Biochemist: The target is the surface composition regulator from Serratia, possibly just one domain of it: MVNSVNRHLAAYSSNMDFLASSIALMEWQGREIDAGKVAGNMSESQSHLFFERLNYFRQLYQATSMAEHSL

The starting design is a 75-residue minibinder: MSELTAEELIRELAKLYVITELGVSADLESMSNGELFKLIPDEVEMFGEILEPYGFDEIDFVDAIREAIKEVKAQ

This is the structural model for those sequences.
């Protein structure tokens, strides 16, 4: 019972992290993506989580790009 | 090229999913669409909804996963 709830929460979080990191990576590679369209079918809480994770990964890839440029 | 086409989006998303979550194996390479859907049903449903505004559905995502497995394995 508790494991089922935790499994659903883990799958939801893992899928949002995958989506957000994938979008941020594509943006870092120079692709243009409408994040609002990607989030278009999400609930308000899902969208909030998605954009929070997206900003995190965007910052992560920005730091990586600066390091590569410096080399 | 700065703008991502819908076809490029589904292909790149599927490729990244294979690399980071699914992996590649001979068993995965031989799976039917039905078998893949049973393996990752939550992901197929979620990404089908995300890709719908781009003109794709769950079947298109599963097809993209099958092609991505072949592509990643060839690398």
């Amino acid at each position: 019972m508790v494991n089922s709830v935790n499994r659903h929460l883990a799958a939801y979080s893992s899928n949002m992290d995958f989506l957000a990191s994938s979008i941020a990576l594509m943006e870092w590679q120079g692709r243009e993506i409408d994040a609002g369209k990607v989030a278009g079918n999400m609930s308000e809480s899902q969208s909030h989580l998605f954009f929070e994770r997206l900003n995190y990964f965007r910052q992560l890839y920005q730091a990586t790009s600066m390091a590569e440029h410096s080399l | 090229m700065s703008e991502l086409t819908a076809e490029e989006l589904i292909r790149e998303l599927a490729k990244l999913y294979v690399i980071t979550e699914l992996g590649v194996s001979a068993d995965l390479e031989s799976m039917s669409n039905g078998e893949l859907f049973k393996l990752i049903p939550d992901e197929v449903e979620m990404f089908g909804e995300i890709l719908e505004p781009y003109g794709f559905d769950e079947i298109d995502f599963v097809d993209a996963i099958r092609e991505a497995i072949k592509e990643v394995k060839a690398q």

How does it sit?

Structural biologist: Every structure and outcome here is computed, with no binding measured. On binder helix 1, L9, E12 and L13 lie against target M26, while L16 and Y17 meet target F18. On helix 4, M46, F47 and I50 gather around target L19, and P53 and Y54 rest on target K37. The binder's N-terminal loop pairs backbones with target E32, and binder E8 forms a salt bridge with target R31.

Biochemist: Call the best design so far the reference. What does the swap I50V do?

Structural biologist: I50 rests on target L19. With valine, computed binding goes up sharply, and this becomes the reference. V50 keeps that contact, binder E43 gains a hydrogen bond to target N15, and Y54 reaches target V38, though L13 leaves target M26. Removing a methyl group may let helix 4 settle better.

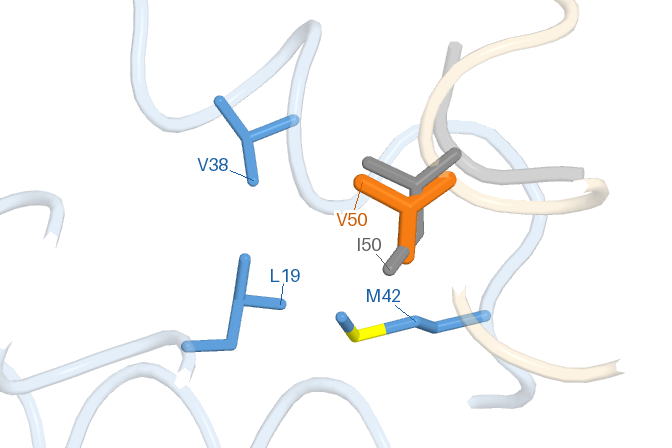
I50V beside target L19, V38 and M42, with the old side chain gray, the new one orange and target residues blue. Each close-up shows one of several predicted models, with close polar atoms joined by dashes; some don't hold up in repeat predictions, and the text doesn't count them.

Biochemist: And F47T/Y54D?

Structural biologist: In the reference, F47 touches target N15 and F18, and Y54 touches target K37 and V38. The design is far inferior by the score. It has no reliable placement, so its contacts are unknown. Replacing both rings with small polar groups probably removes too much packing.

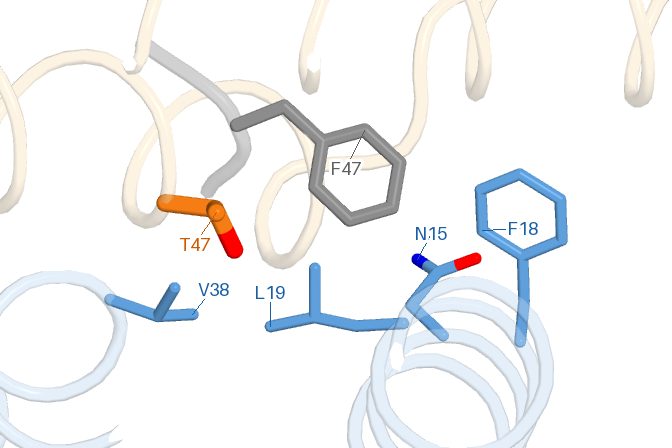
F47T laid onto the earlier pose, with target N15, F18, L19 and V38.

Biochemist: What about L16R/M46F?

Structural biologist: L16 lies against target F18, S22 and L25, and M46 against target N15 and M16. The pair is superior by the score and is carried forward. R16 keeps leucine's contacts and hydrogen-bonds to target S22, while F46 adds target L19. Arginine's long stem and polar tip seem suited to that mixed surface, and the ring may cover more nonpolar area, but neither earns the credit alone.

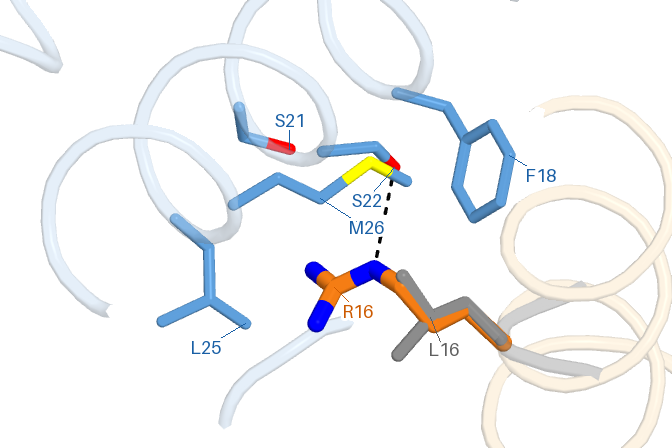
L16R with target F18, S21, S22, L25 and M26, the old binder laid onto the new pose.

Biochemist: How does I19V/V50R fare?

Structural biologist: I19, in helix 1, has no consistent target contact, and V50 sits on target L19. Computed binding goes down a long way. R50 touches target L19 and M42 and hydrogen-bonds to target N41, but binder E52, P53 and Y54 each lose a contact. The long arginine may displace that end of the helix, although I19V could also contribute.

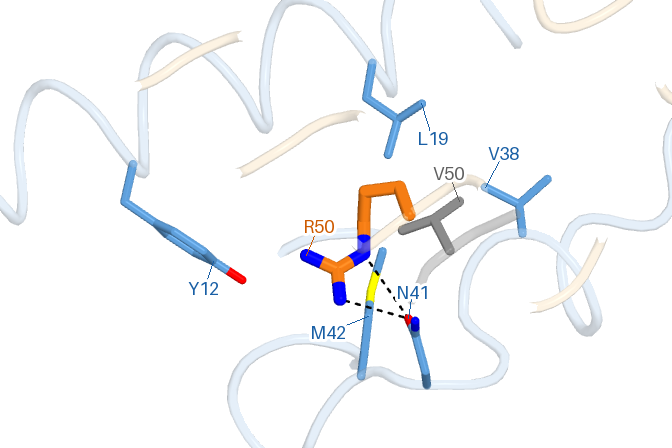
V50R among target Y12, L19, V38, N41 and M42.

Biochemist: What happens with M1R/S2E?

Structural biologist: M1 grazes target E32, and S2 makes backbone hydrogen bonds with target R31 and E32. Computed binding is essentially unchanged, so the reference stays. R1 only brushes target G30 and E32, and E2 keeps both bonds, presumably because they depend little on its side chain.

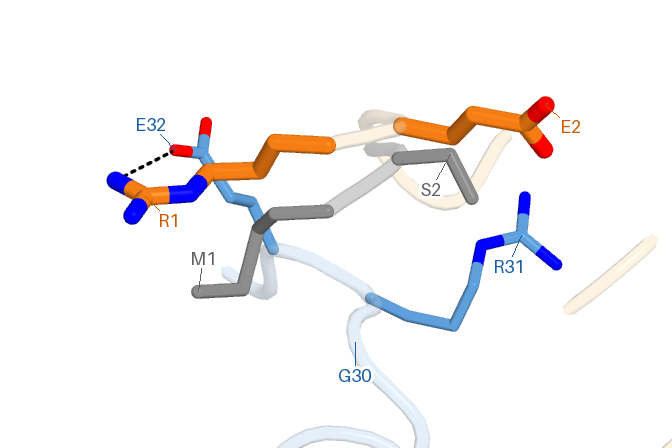
S2E and M1R near target G30, R31 and E32.

Biochemist: And F46L?

Structural biologist: F46 spans target N15, M16 and L19. Leucine is expected to hurt. It retains only target N15, and binder E12 loses target M26. Being hydrophobic is apparently insufficient here without the ring's reach.

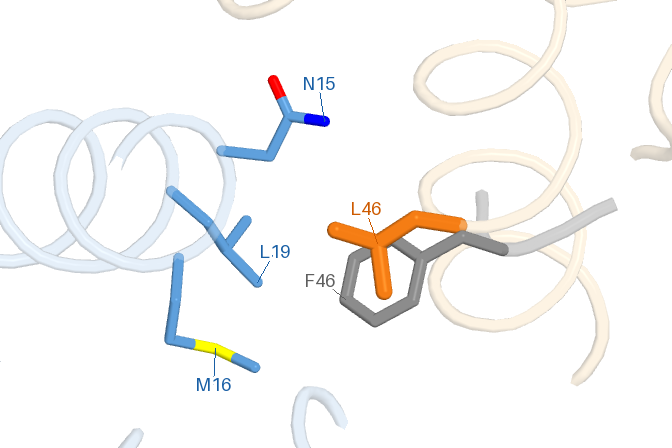
F46L with target N15, M16 and L19.

Biochemist: What does R16W do?

Structural biologist: R16 lies along target F18, S22 and L25, hydrogen-bonding to the serine. With tryptophan, computed binding goes down steeply, and no dependable pose emerges. A rigid, bulky ring may not fit where a flexible chain does.

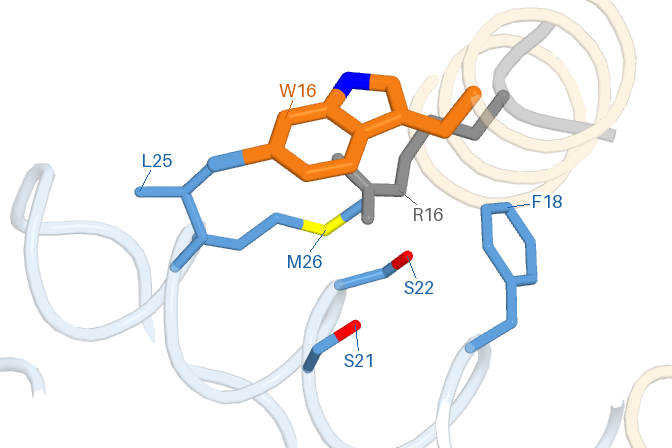
R16W with target F18, S21, S22, L25 and M26.

Biochemist: How about I10F/I19V?

Structural biologist: Neither helix 1 isoleucine touches the target consistently. By the score, the design is greatly inferior. The replacements make no lasting contact either, while binder S2 and E3 lose their backbone hydrogen bonds to target R31. Disturbed packing within the binder is possible, but the contacts at the swapped positions explain nothing.

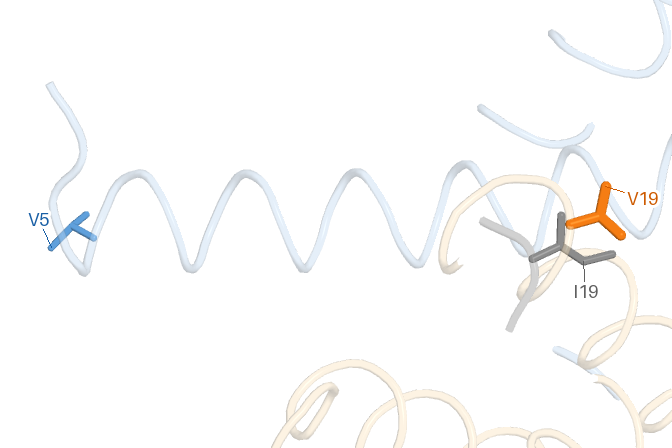
I19V with target V5.

Biochemist: And S2K/E43Y?

Structural biologist: S2 bonds through its backbone to target R31 and E32, and E43, on helix 4, skims target N15. Together the swaps are expected to hurt badly. Y43 lies against target N15 and F18, and K2 still pairs with target E32, but K2 and E3 lack the bonds to target R31. Lysine near that arginine may unsettle the loop, though the tyrosine could also be responsible.

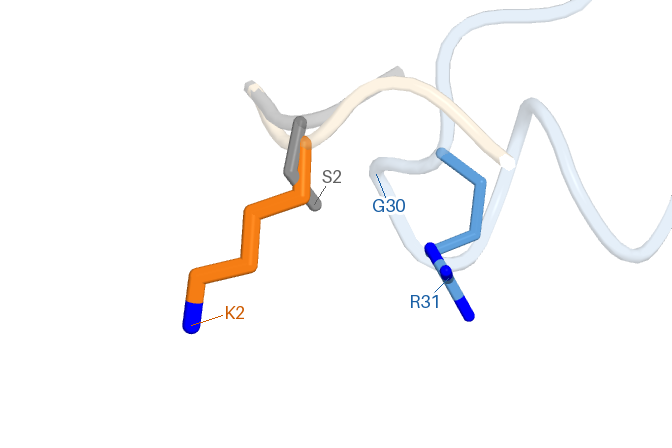
S2K beside target G30 and R31.

Biochemist: What comes of E8R/E49Q?

Structural biologist: E8 makes the salt bridge with target R31, and the backbone of E49 bonds to target N41. Computed binding goes down. Q49 adds hydrogen bonds to target N41 and Q46, but R8 puts a positive charge beside target R31, which loses its bonds to binder S2 and E3. Repulsion plausibly outweighs the additions.

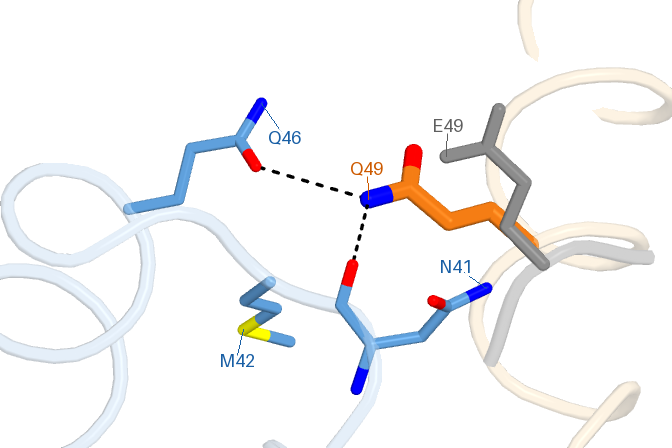
E49Q with target N41, M42 and Q46.

Biochemist: What about E12L/L13M?

Structural biologist: Both original residues touch target M26, and L13 also meets target L19. This design is inferior by the score. L12 hardly reaches target M26 and M13 keeps only target L19. Thinner cover over the target methionine is the likely cost, despite added contacts from helix 4.

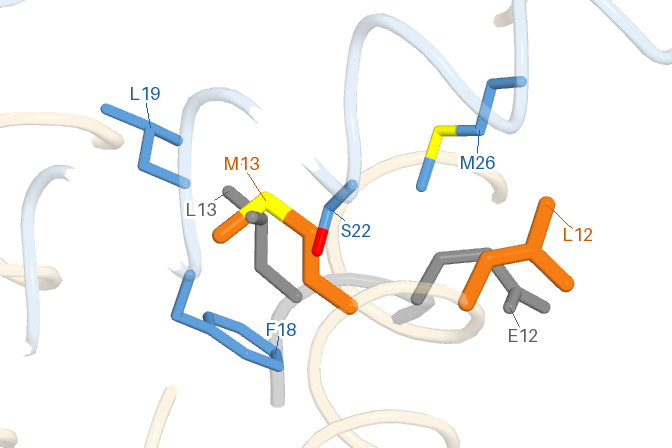
L13M and E12L with target F18, L19, S22 and M26.

Biochemist: And E3N/Y54E?

Structural biologist: The backbone of E3 bonds to target R31, and Y54 rests on target K37 and V38. Computed binding goes down heavily. N3 merely brushes target E32, I33 and D34, and E54 scarcely meets target K37. Binder S2 loses its backbone bonds, and E12 replaces E8 as the partner of target R31. Both ends of the interface appear to loosen, so either swap could matter.

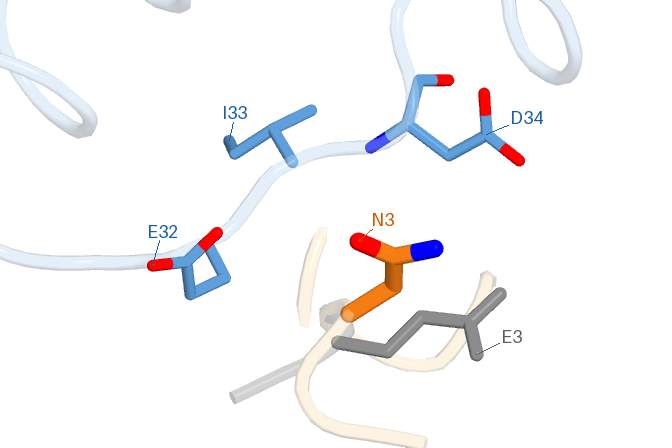
E3N with target E32, I33 and D34, the old binder laid onto the new pose.

Biochemist: How does E43L do?

Structural biologist: E43 has only a glancing contact with target N15. The swap is expected to hurt. L43 sits more fully against that asparagine, while binder S2 loses its bond to target R31. The cause is unclear, though this polar spot may favor glutamate over leucine or tyrosine.

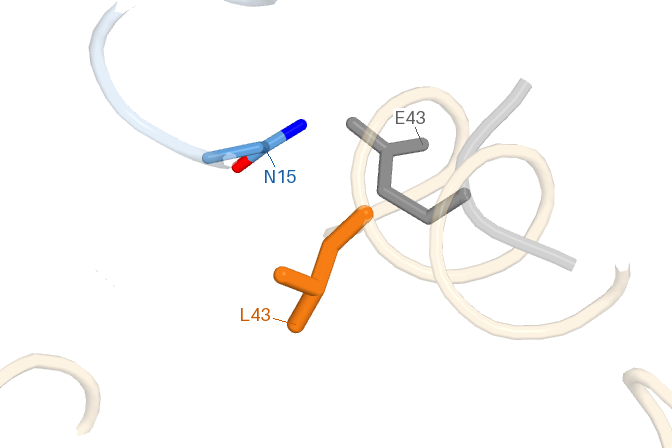
E43L beside target N15.

Biochemist: And L9F?

Structural biologist: L9 leans on target M26. The score is about level, and the reference stands. F9 extends to target I23 and V38 as well, but binder E12 and L13 lose target M26, and L13 also leaves target L19. The gains and losses may cancel.

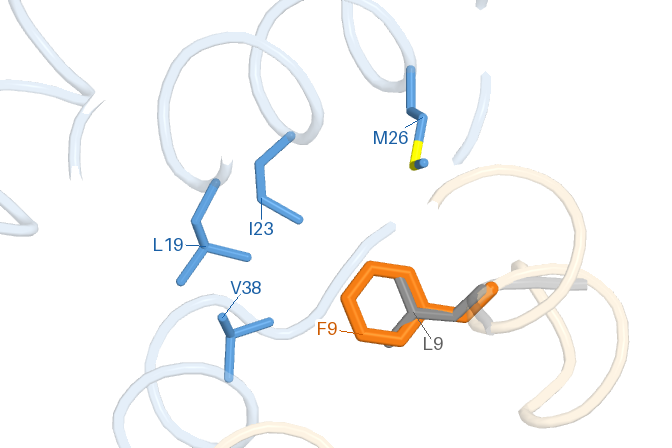
L9F among target L19, I23, M26 and V38.

Biochemist: What does M1P/F46S give?

Structural biologist: M1 lightly touches target E32, and F46 covers target N15, M16 and L19. The result is far inferior by the score. P1 has no stable contact, and S46 trades all that packing for a hydrogen bond to target N41. Losing the ring is the likelier cause, given the F46L result.

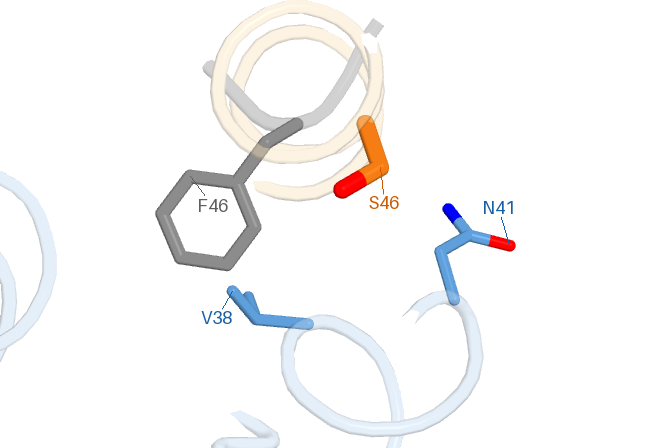
F46S with target V38 and N41, the old binder laid onto the new pose.

Biochemist: How about D42T?

Structural biologist: D42, on helix 4, just reaches target N15. Computed binding holds roughly steady, and the swap is not kept. T42 only grazes target A11 and N15, probably too lightly to matter.

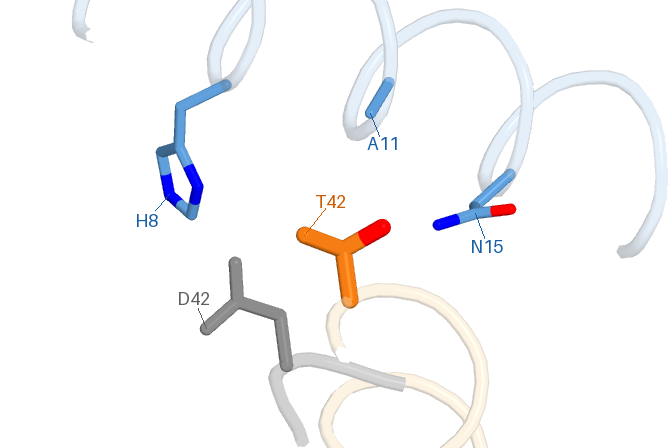
D42T near target H8, A11 and N15.

Biochemist: And E12K/F46H?

Structural biologist: E12 touches target M26, and F46 lies over target N15, M16 and L19. This pair is expected to hurt severely, and its placement is too uncertain to read contacts from. Histidine may be too polar for that patch, and lysine may be unwelcome near target R31, but the effects cannot be separated.

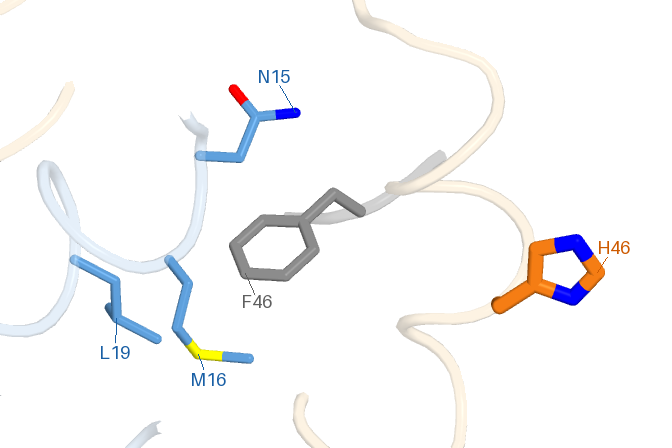
F46H laid onto the earlier pose, with target N15, M16 and L19.

Biochemist: What happens with M1P/L4I?

Structural biologist: M1 skims target E32, while L4 touches target R31 and I33 and pairs backbones with target E32. Computed binding goes up, making this the reference. P1 now rests against target E32, I4 keeps the backbone pairing and target I33, and binder D42 meets target A11. Proline and a beta-branched residue may stiffen the loop in a useful shape, though neither swap is isolated.

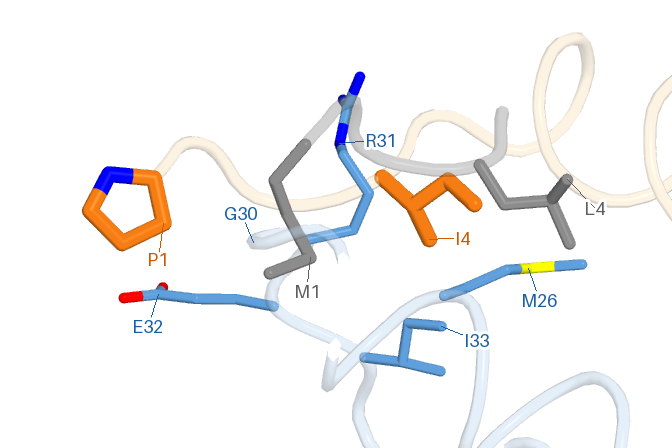
L4I and M1P with target M26, G30, R31, E32 and I33.

Biochemist: Which design is best overall?

Structural biologist: The one carrying M1P/L4I/L16R/M46F/I50V, which is far superior to the start by the score: PSEITAEELIRELAKRYVITELGVSADLESMSNGELFKLIPDEVEFFGEVLEPYGFDEIDFVDAIREAIKEVKAQ

Its interface is confidently predicted. In that model, R16 hydrogen-bonds to target S21 and S22, F46 also reaches target Y12, and D42 bonds to target H8.

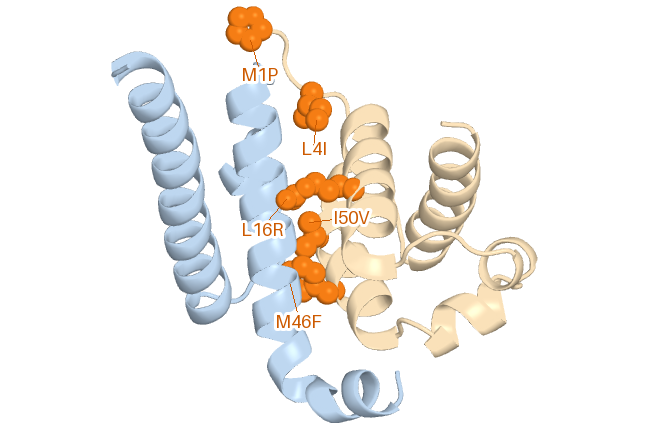
The whole final complex, with the target pale blue, the binder pale orange and side chains that differ from the start as orange spheres.

Biochemist: So what does this target want from a binder?

Structural biologist: The predictions favor nonpolar cover over target F18, L19 and M26. On binder helix 4, that means phenylalanine at 46 and a compact valine at 50, and probably the rings of F47 and Y54, the latter against target K37 and V38. On helix 1, they favor leucine or phenylalanine at 9, keeping E12 and L13 on target M26, and a flexible chain at 16, such as arginine reaching the target serines. They also favor an acidic residue at 8 opposite target R31, glutamate at 43, and a loop with P1 and I4 pairing along target E32.

They disfavor smaller or polar residues at binder position 46, tryptophan at 16 and leucine at 43. From paired swaps only, they also caution against arginine at 50, positive charge at 8 or 12, acids at 54, and disturbing I10 and I19, even though those two make no consistent contact with the target.